# Mutations in a nanobody designed against SP70585_0254

The starting design is a 125-residue nanobody modelled with its CDR3 lying along a strand of its target, the UPF0473 protein SP70585_0254 of Streptococcus pneumoniae.

Target sequence: MSHDHNHDHEERELITLVDEQGNETLFEILLTIDGKEEFGKNYVLLVPVNAEEDEDGQVEIQAYSFIENEDGTEGELQPIPEDSEDEWNMIEEVFNSFMEE

Starting design: EVQLVESGGGVVQPGRSLRLSCAASGFTLSDYRMHWVRQAPGKGLEWIGNINTGGGTNYNPSLKSLVTISRDDSTNTLYLQMNSLRAEDTAIYYCARTIEVYDTDGLEYYYFDSWGKGTLVTVSS

This is the structural model for those sequences.
């Protein structure tokens, strides 16, 4: 990542997610996607801080959607339906493009 | 102004125990979910665990048997007890505060808004 583009904000962009069993995992916010024109919502991609590549060279990521609040703040993260193929295809394309950088 | 100051780090022999402290000021510790996170040299951050407002704790499963998080509300201090220390436990240890963002459709997550500057623990023979 370039020094001049994001250094003021790149530290401390961390969240924990709590699963159904109460386990918390630390994630880094990798990037956000502006999907308002196509889907009416925005997206955030999360990577576990200690992510390990699997044997196929893939890293597990998670993605959630959100809608901007009226005051300009980010709204609640919401799950993306697993069968929303258009959304997942877009997310995959953006993620793959980001990783080439 | 919110401040978190860790202390209690230092050089310690393998197999020993160590308790770290985190003094909080500018807010009441028991009103927030508080976390310990560490970073070993040349590695990414590793979440250790937290203590919630009701006093319940959650731990990284790989560390659960080695660590205990507690707090003393009368001194506004968070603690991390570490046992059976190993060379791989050498790290900078941070305490951190999160704010609850939301719980919607079963999703529960917390955003980190304050960090201490850390205290170094070196496990060395």
């Amino acid at each position: 990542m370039s020094h001049d583009h994001n250094h003021d904000h790149e530290e401390r962009e961390l969240i924990t997610l709590v699963d159904e069993q109460g386990n918390e995992t630390l994630f880094e916010i990798l990037l956000t996607i502006d999907g308002k024109e196509e889907f009416g919502k925005n997206y955030v991609l999360l990577v576990p801080v200690n992510a390990e590549e699997d044997e196929d060279g893939q890293v597990e990521i998670q993605a959630y959607s959100f809608i901007e609040n009226e005051d300009g703040t980010e709204g609640e993260l919401q799950p993306i339906p697993e069968d929303s193929e258009d959304e997942w295809n877009m997310i995959e394309e953006v993620f793959n493009s980001f990783m080439e950088e | 102004e919110v401040q978190l100051v860790e202390s209690g780090g230092g050089v310690v022999q393998p197999g020993r125990s160590l308790r770290l402290s985190c003094a909080a000021s500018g807010f009441t510790l028991s009103d927030y979910r508080m976390h310990w996170v560490r970073q070993a040299p040349g590695k990414g951050l590793e979440w250790i665990g937290n203590i919630n407002t009701g006093g319940g704790t959650n731990y990284n499963p790989s560390l659960k048997s080695l660590v205990t998080i507690s707090r003393d509300d009368s001194t506004n201090t968070l603690y991390l007890q570490m046992n059976s220390l190993r060379a791989e436990d050498t790290a900078i240890y941070y305490c951190a505060r999160t704010i609850e963002v939301y719980d919607t459709d079963g999703l529960e997550y917390y955003y980190f808004d304050s960090w201490g500057k850390g205290t170094l623990v070196t496990v060395s023979s």

Numbering runs sequentially along each chain and follows no antibody scheme. Binder residues E108, Y110 and F112 form backbone hydrogen bonds with target V18, T16 and L14, respectively. Binder L107 and Y109 cover a hydrophobic patch of target L17, Y64 and L77, while binder R33, W47 and N50 gather around target E24. All structures and outcomes here come from computation, and none from experiment.

1. Does L107I+F112L make the binder stick better? In CDR3, L107 rests on target Y64 and L77, and F112 on target L14, I15, T16 and L26. No, predicted binding is slightly worse, so the start remains the parent sequence. I107 adds contact with target P79 and a backbone hydrogen bond to L77, while binder Y109 loses its own bond to L77 and L112 loses contact with target T16. Either loss could contribute.

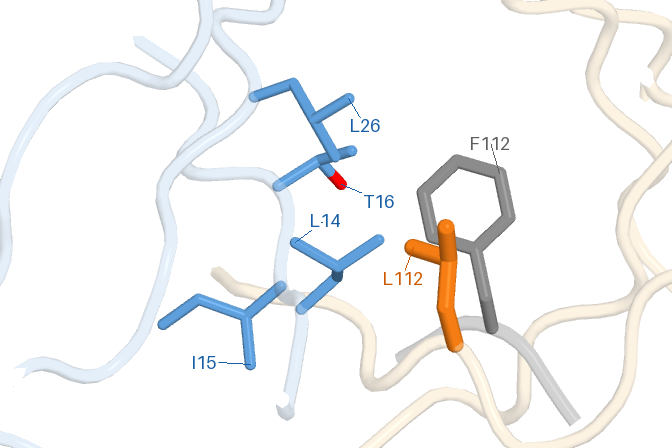
F112L beside target L14, I15, T16 and L26, with the old side chain gray, the new one orange and target residues blue. The close-ups each come from a single predicted structure, whose polar contacts are dashed; the text goes by what most predictions agree on, which may be fewer bonds.

2. Should we expect Y102V to leave binding intact, or change it? This CDR3 tyrosine only grazes target E76. Predicted binding stays intact, and the parent sequence is kept. Valine makes no steady target contact, and the pose shifts, trading some contacts for others. The aromatic ring appears to contribute little.

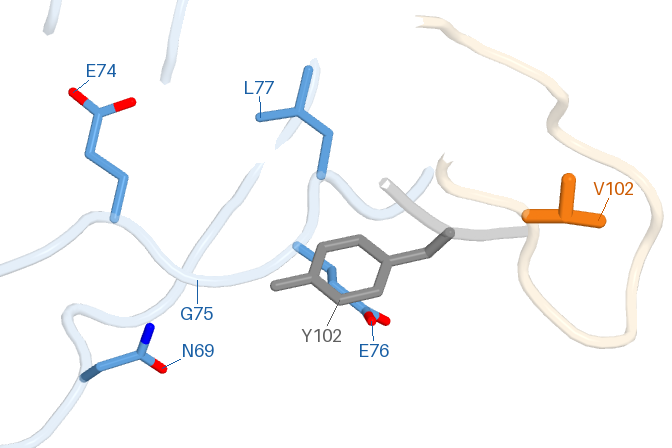
Y102V with target N69, E74, G75, E76 and L77.

3. How would G54D+Y111R change engagement with the target? G54 in CDR2 has no lasting contact, and Y111 in CDR3 lies against target I15. Modelled engagement is about the same, and neither mutation is carried forward. R111 still touches I15 and adds a salt bridge to target E74, while D54 finds no partner. The bridge may be worth little here, or D54 may offset it.

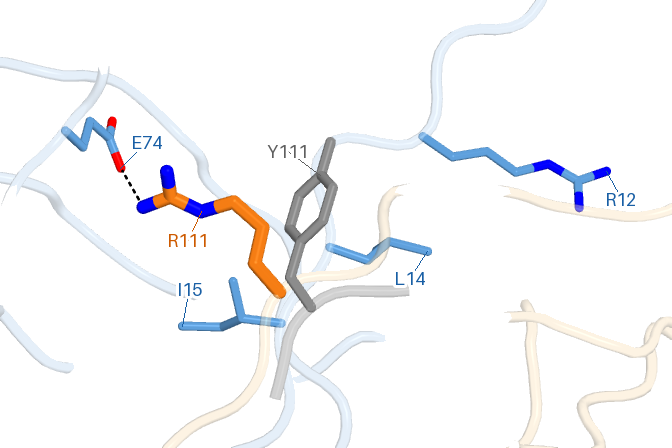
Y111R with target R12, L14, I15 and E74.

4. Does Y102D+L107P tighten binding? Y102 brushes target E76, and L107 sits on target Y64 and L77. Yes, predicted binding improves, and this variant becomes the parent sequence. P107 keeps both partners and also reaches target L17, while D102 stays at the margin. Proline may fit the hydrophobic patch and stiffen the loop, but the two mutations arrive together and neither can take sole credit.

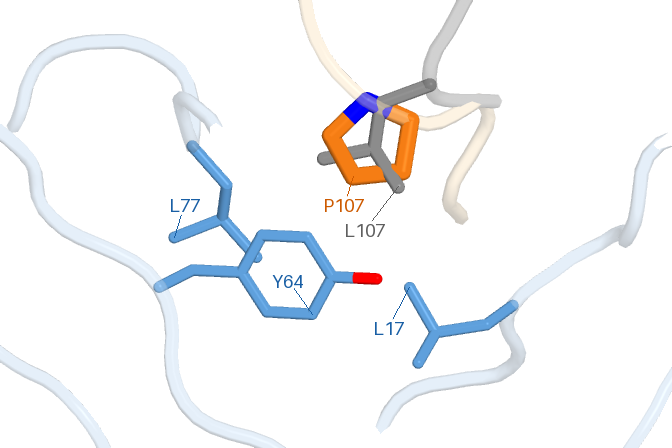
L107P with target L17, Y64 and L77.

5. Is Y111R alone likely to preserve binding or alter it? In the new parent sequence, Y111 only skims target L14 and I15. It alters predicted binding slightly for the better and is carried forward. Arginine lies against I15 and again forms a salt bridge with target E74. Pairing opposite charges probably helps, though the level result in variant 3 suggests a small benefit that may depend on context.

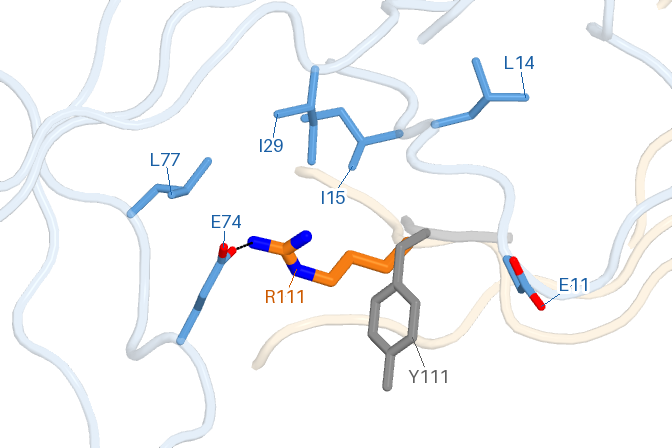
Y111R with target E11, L14, I15, I29, E74 and L77.

6. What would D103L+G106R do to engagement? In CDR3, D103 hydrogen-bonds to target Q78 and touches E76 despite their like charges, while G106 lightly brushes target L77, Q78 and P79. Predicted engagement weakens greatly, and both mutations are dropped. No reliable pose emerges, so new contacts cannot be read. Losing the hydrogen bond, or putting a bulky residue where the loop may need glycine, could be responsible.

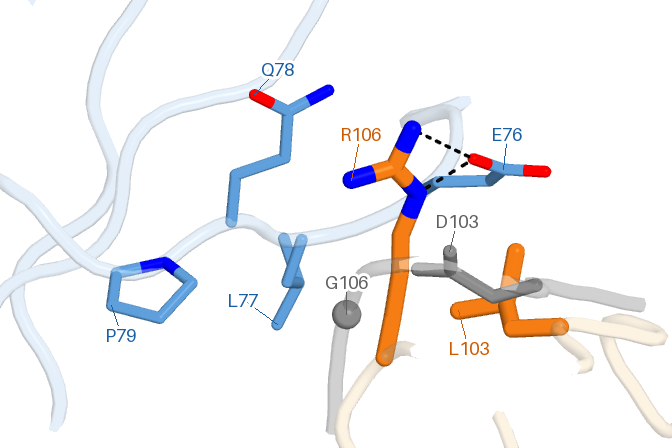
D103L+G106R with target E76, L77, Q78 and P79.

7. Does V101I give a better grip? V101 in CDR3 leans on target E76. No, predicted binding stays roughly where it was, and valine is retained. Isoleucine touches the same glutamate, and an extra methyl group presumably has little to gain against a charged surface residue.

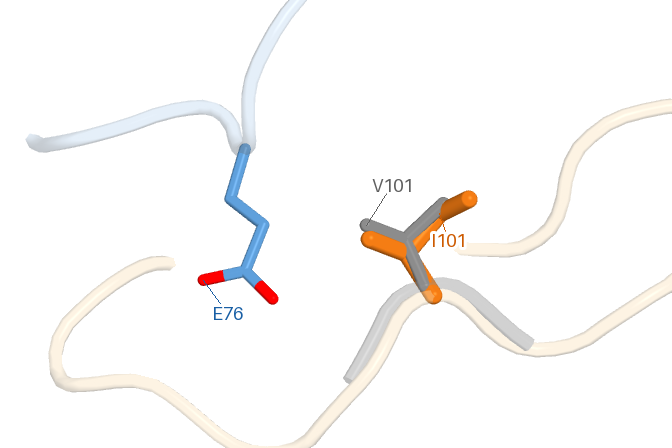
V101I with target E76.

8. Should N58H leave binding as it is, or change it? N58 in CDR2 makes glancing contact with target G22 and E24. It changes predicted binding for the worse, so asparagine stays. Histidine grazes only G22. The larger ring may fit poorly beside the binder residues surrounding target E24, but such faint contacts do not clearly explain the loss.

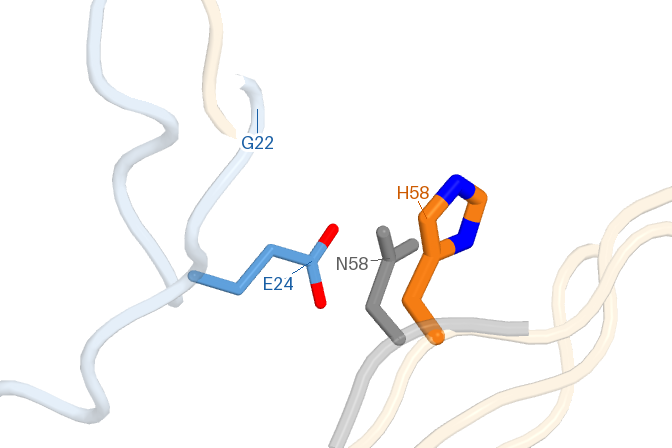
N58H with target G22 and E24.

9. How would E108Q affect engagement? E108 in CDR3 rests against target V18 and pairs with its backbone. Computed engagement is essentially unchanged, and the parent sequence stands. Glutamine preserves both interactions. Since it has a similar shape and is polar but neutral, the negative charge seems dispensable here.

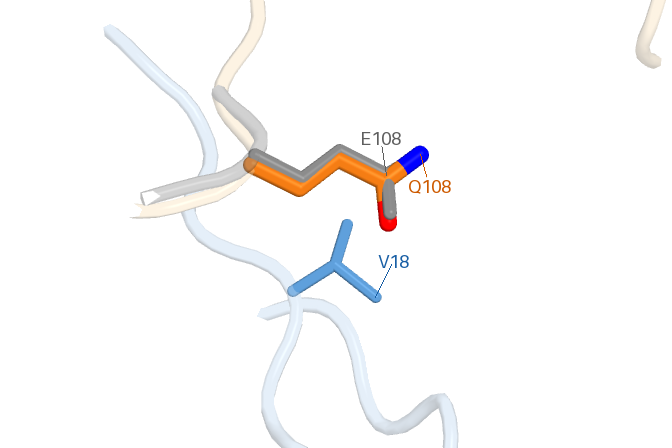
E108Q with target V18.

10. Does D102Y+E108Y help the binder hold on? D102 just reaches target E76, and E108 pairs with target V18. No, predicted binding is far worse, and the pair is discarded. Both tyrosines keep those contacts, but binder P107 loses target L17 and binder W47 loses target E24. Undoing Y102D, placing a bulky ring at 108, or both may disturb how the loop sits.

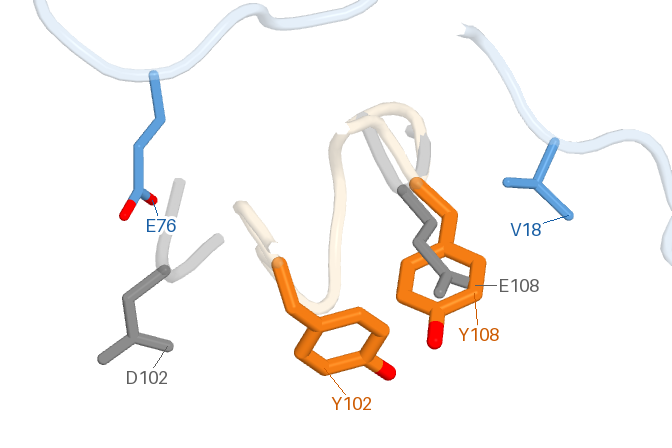
D102Y+E108Y with target V18 and E76.

11. Would Y110S+D113K preserve binding or shift it? In CDR3, Y110 pairs with the backbone of target T16 and covers V18, while D113 hardly meets target E10. Predicted binding shifts sharply for the worse, and neither mutation is kept. The binder can no longer be placed with confidence. Serine may leave the paired strand without enough side-chain packing, although the charge reversal at 113 could also be at fault.

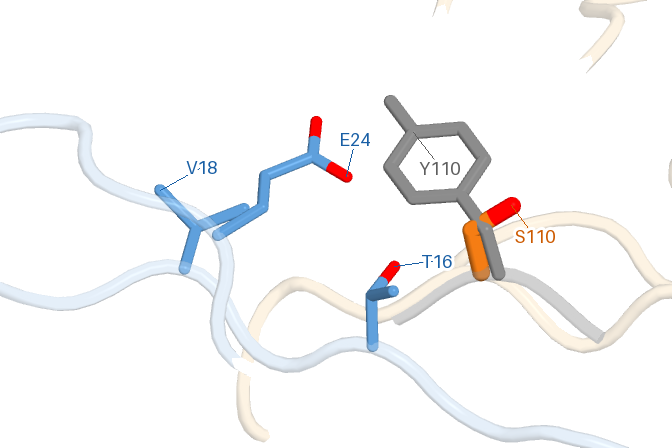
Y110S with target T16, V18 and E24.

12. How would D103P change engagement? D103 touches target E76 and hydrogen-bonds to Q78. It weakens modelled engagement, so aspartate remains. Proline still touches E76, but the bond to Q78 disappears and binder P107 loses contact with target L77. Together with variant 6, this suggests that the polar contact, or the loop shape aspartate allows, outweighs any repulsion from E76.

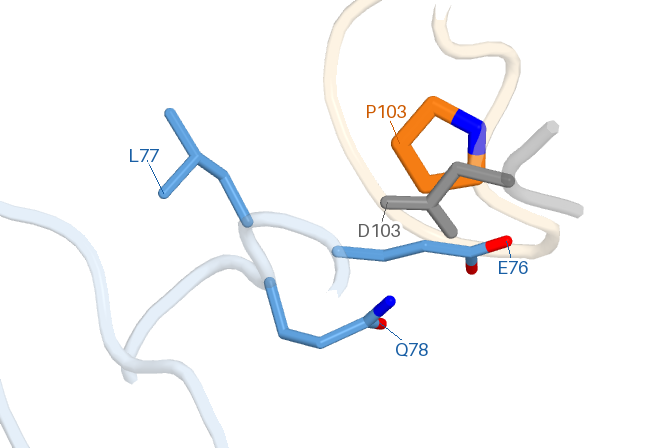
D103P with target E76, L77 and Q78.

13. Does P107F make the binder stick better? P107 nestles against target L17, Y64 and L77. No, predicted binding worsens, and proline stays. Phenylalanine exchanges L17 for target P79 and forms a backbone hydrogen bond with L77, while binder Y109 loses its bond to that residue. The same hydrogen-bond swap accompanies isoleucine in variant 1, hinting that this arrangement suits the patch less well.

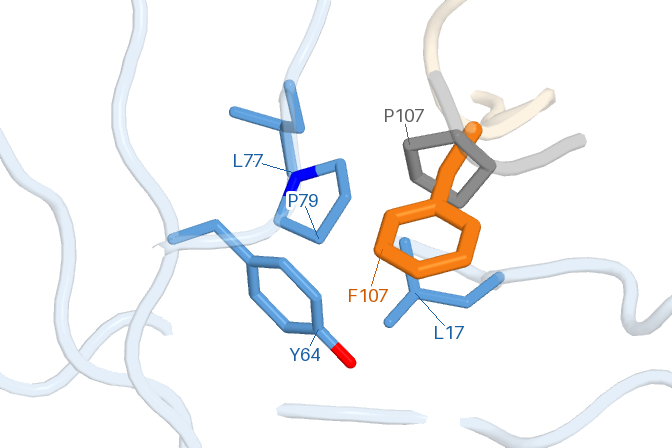
P107F with target L17, Y64, L77 and P79.

14. Should we expect F112V to leave binding intact, or change it? F112 spans target L14, I15, T16 and L26. Predicted binding is left about intact, and the parent sequence is kept. Valine touches only L14 but preserves the backbone hydrogen bond to it. The binder's framework may compensate for the missing ring, as V37 now meets target L26 and L45 meets target L14 and V49.

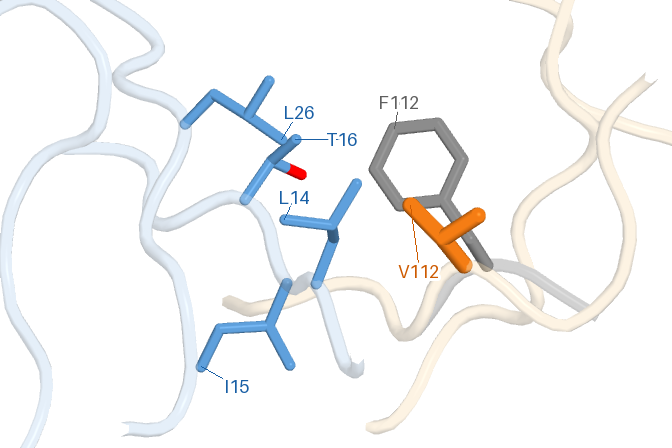
F112V with target L14, I15, T16 and L26.

15. What does Y109V do to engagement? Y109 in CDR3 lies on target L17 and L77 and hydrogen-bonds to the L77 backbone. It weakens predicted engagement, so tyrosine is retained. Valine contacts target I15, L17 and L77, but the hydrogen bond is gone, the pose shifts and binder P107 slips off L77. Hydrophobic contact alone seems a poor substitute for tyrosine's reach and hydroxyl group.

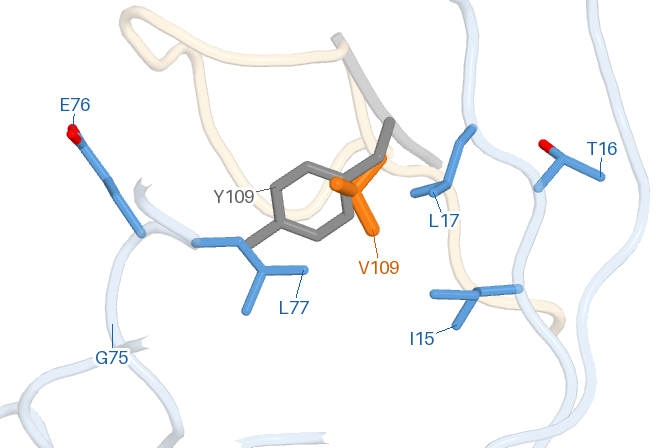
Y109V with target I15, T16, L17, G75, E76 and L77.

16. Does E108M improve binding? E108 meets target V18 through packing and a backbone hydrogen bond. No, computed binding is worse, and glutamate stays. Methionine keeps both interactions, but the hydrogen bonding of binder Y109 moves from the backbone of target L77 to that of E74 and G75. Read alongside variants 9 and 10, this suggests that position 108 prefers a polar side chain.

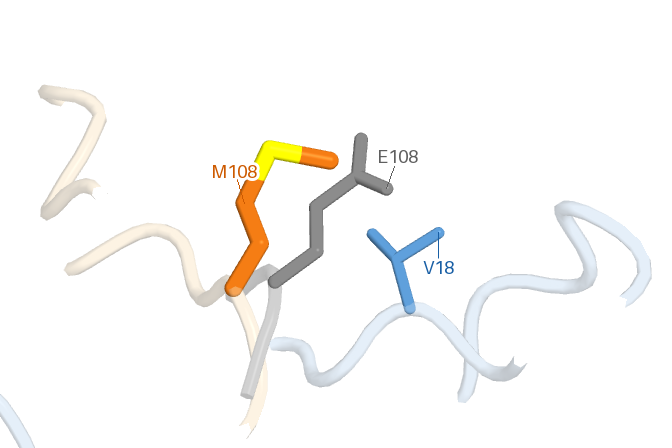
E108M with target V18.

17. Will I99E leave binding alone, or alter it? I99, near the start of CDR3, has no persistent target contact. It alters predicted binding for the better and joins the parent sequence. Glutamate makes no steady contact either. The salt bridge from binder R33 to target E24 is even lost, as is the packing of binder V101 and P107 on target E76 and L17, respectively. The contacts do not explain the gain, which may reflect loop shape or charge.

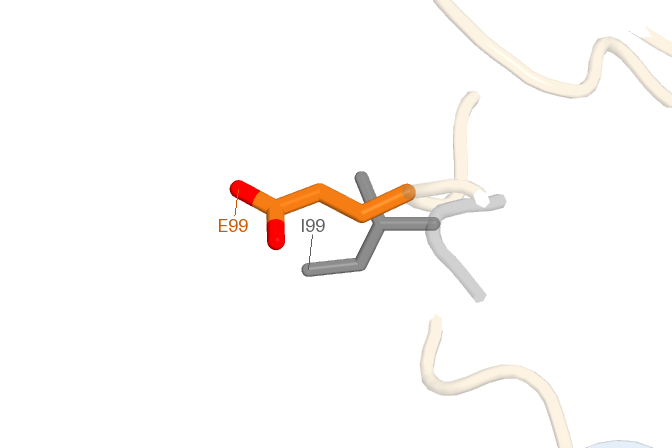
I99E, with no target residue near enough to be drawn.

18. How would Y109K+R111Y change engagement? Y109 now covers target I15, L17 and L77 and bonds to the L77 backbone, while R111 pairs with target E74. Predicted engagement weakens greatly, and the parent sequence stands. There is no trustworthy pose to inspect. Lysine would bring a charge onto a hydrophobic patch and tyrosine would remove the salt bridge, so both may contribute.

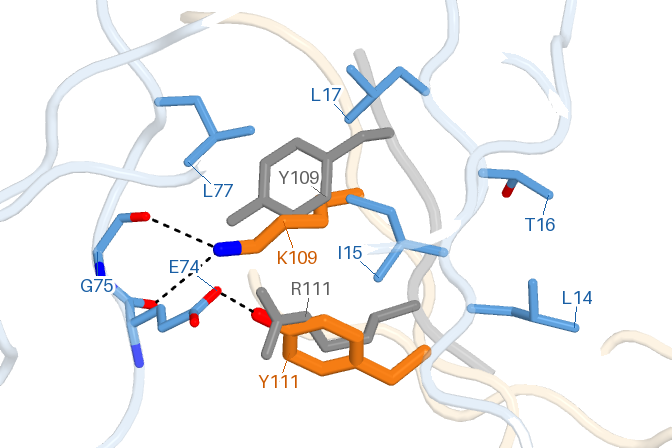
Y109K+R111Y with target L14, I15, T16, L17, E74, G75 and L77.

The best design overall is variant 17, which carries I99E+Y102D+L107P+Y111R. Its predicted binding is far better than that of the start, and its interface is modelled with moderate confidence.

Final design: EVQLVESGGGVVQPGRSLRLSCAASGFTLSDYRMHWVRQAPGKGLEWIGNINTGGGTNYNPSLKSLVTISRDDSTNTLYLQMNSLRAEDTAIYYCARTEEVDDTDGPEYYRFDSWGKGTLVTVSS

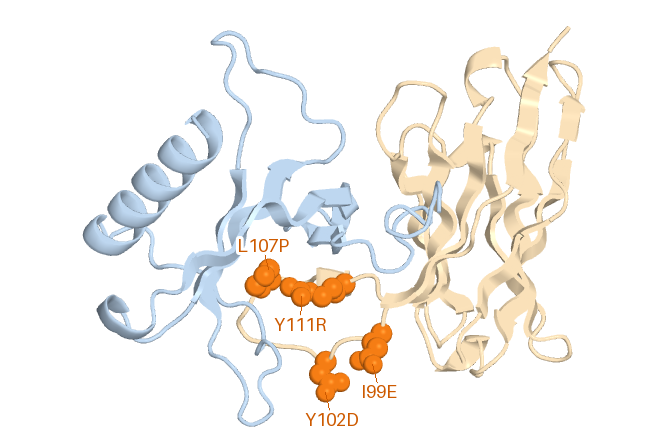
The whole final complex, with the target pale blue, the binder pale orange and side chains that differ from the start as orange spheres.

For this target, the predictions favor a CDR3 whose backbone at 108, 110 and 112 pairs with target V18, T16 and L14. Polar glutamate or glutamine suits 108, and phenylalanine or valine serves at 112. Over the hydrophobic patch around target L77, they favor compact proline at 107 and tyrosine at 109, which both packs and hydrogen-bonds. Aspartate at 103, asparagine at 58 and glutamate at 99 are preferred to the alternatives tried, and arginine at 111, facing target E74, offers a slight gain. Aspartate at 102 is supported only in combination with other mutations.

The predictions disfavor phenylalanine at 107, methionine at 108, valine at 109, proline at 103 and histidine at 58. The largest predicted losses come from D103L+G106R, D102Y+E108Y, Y110S+D113K and Y109K+R111Y. Blame within those pairs is unresolved, so keeping binder G106, Y110 and D113 is the cautious choice.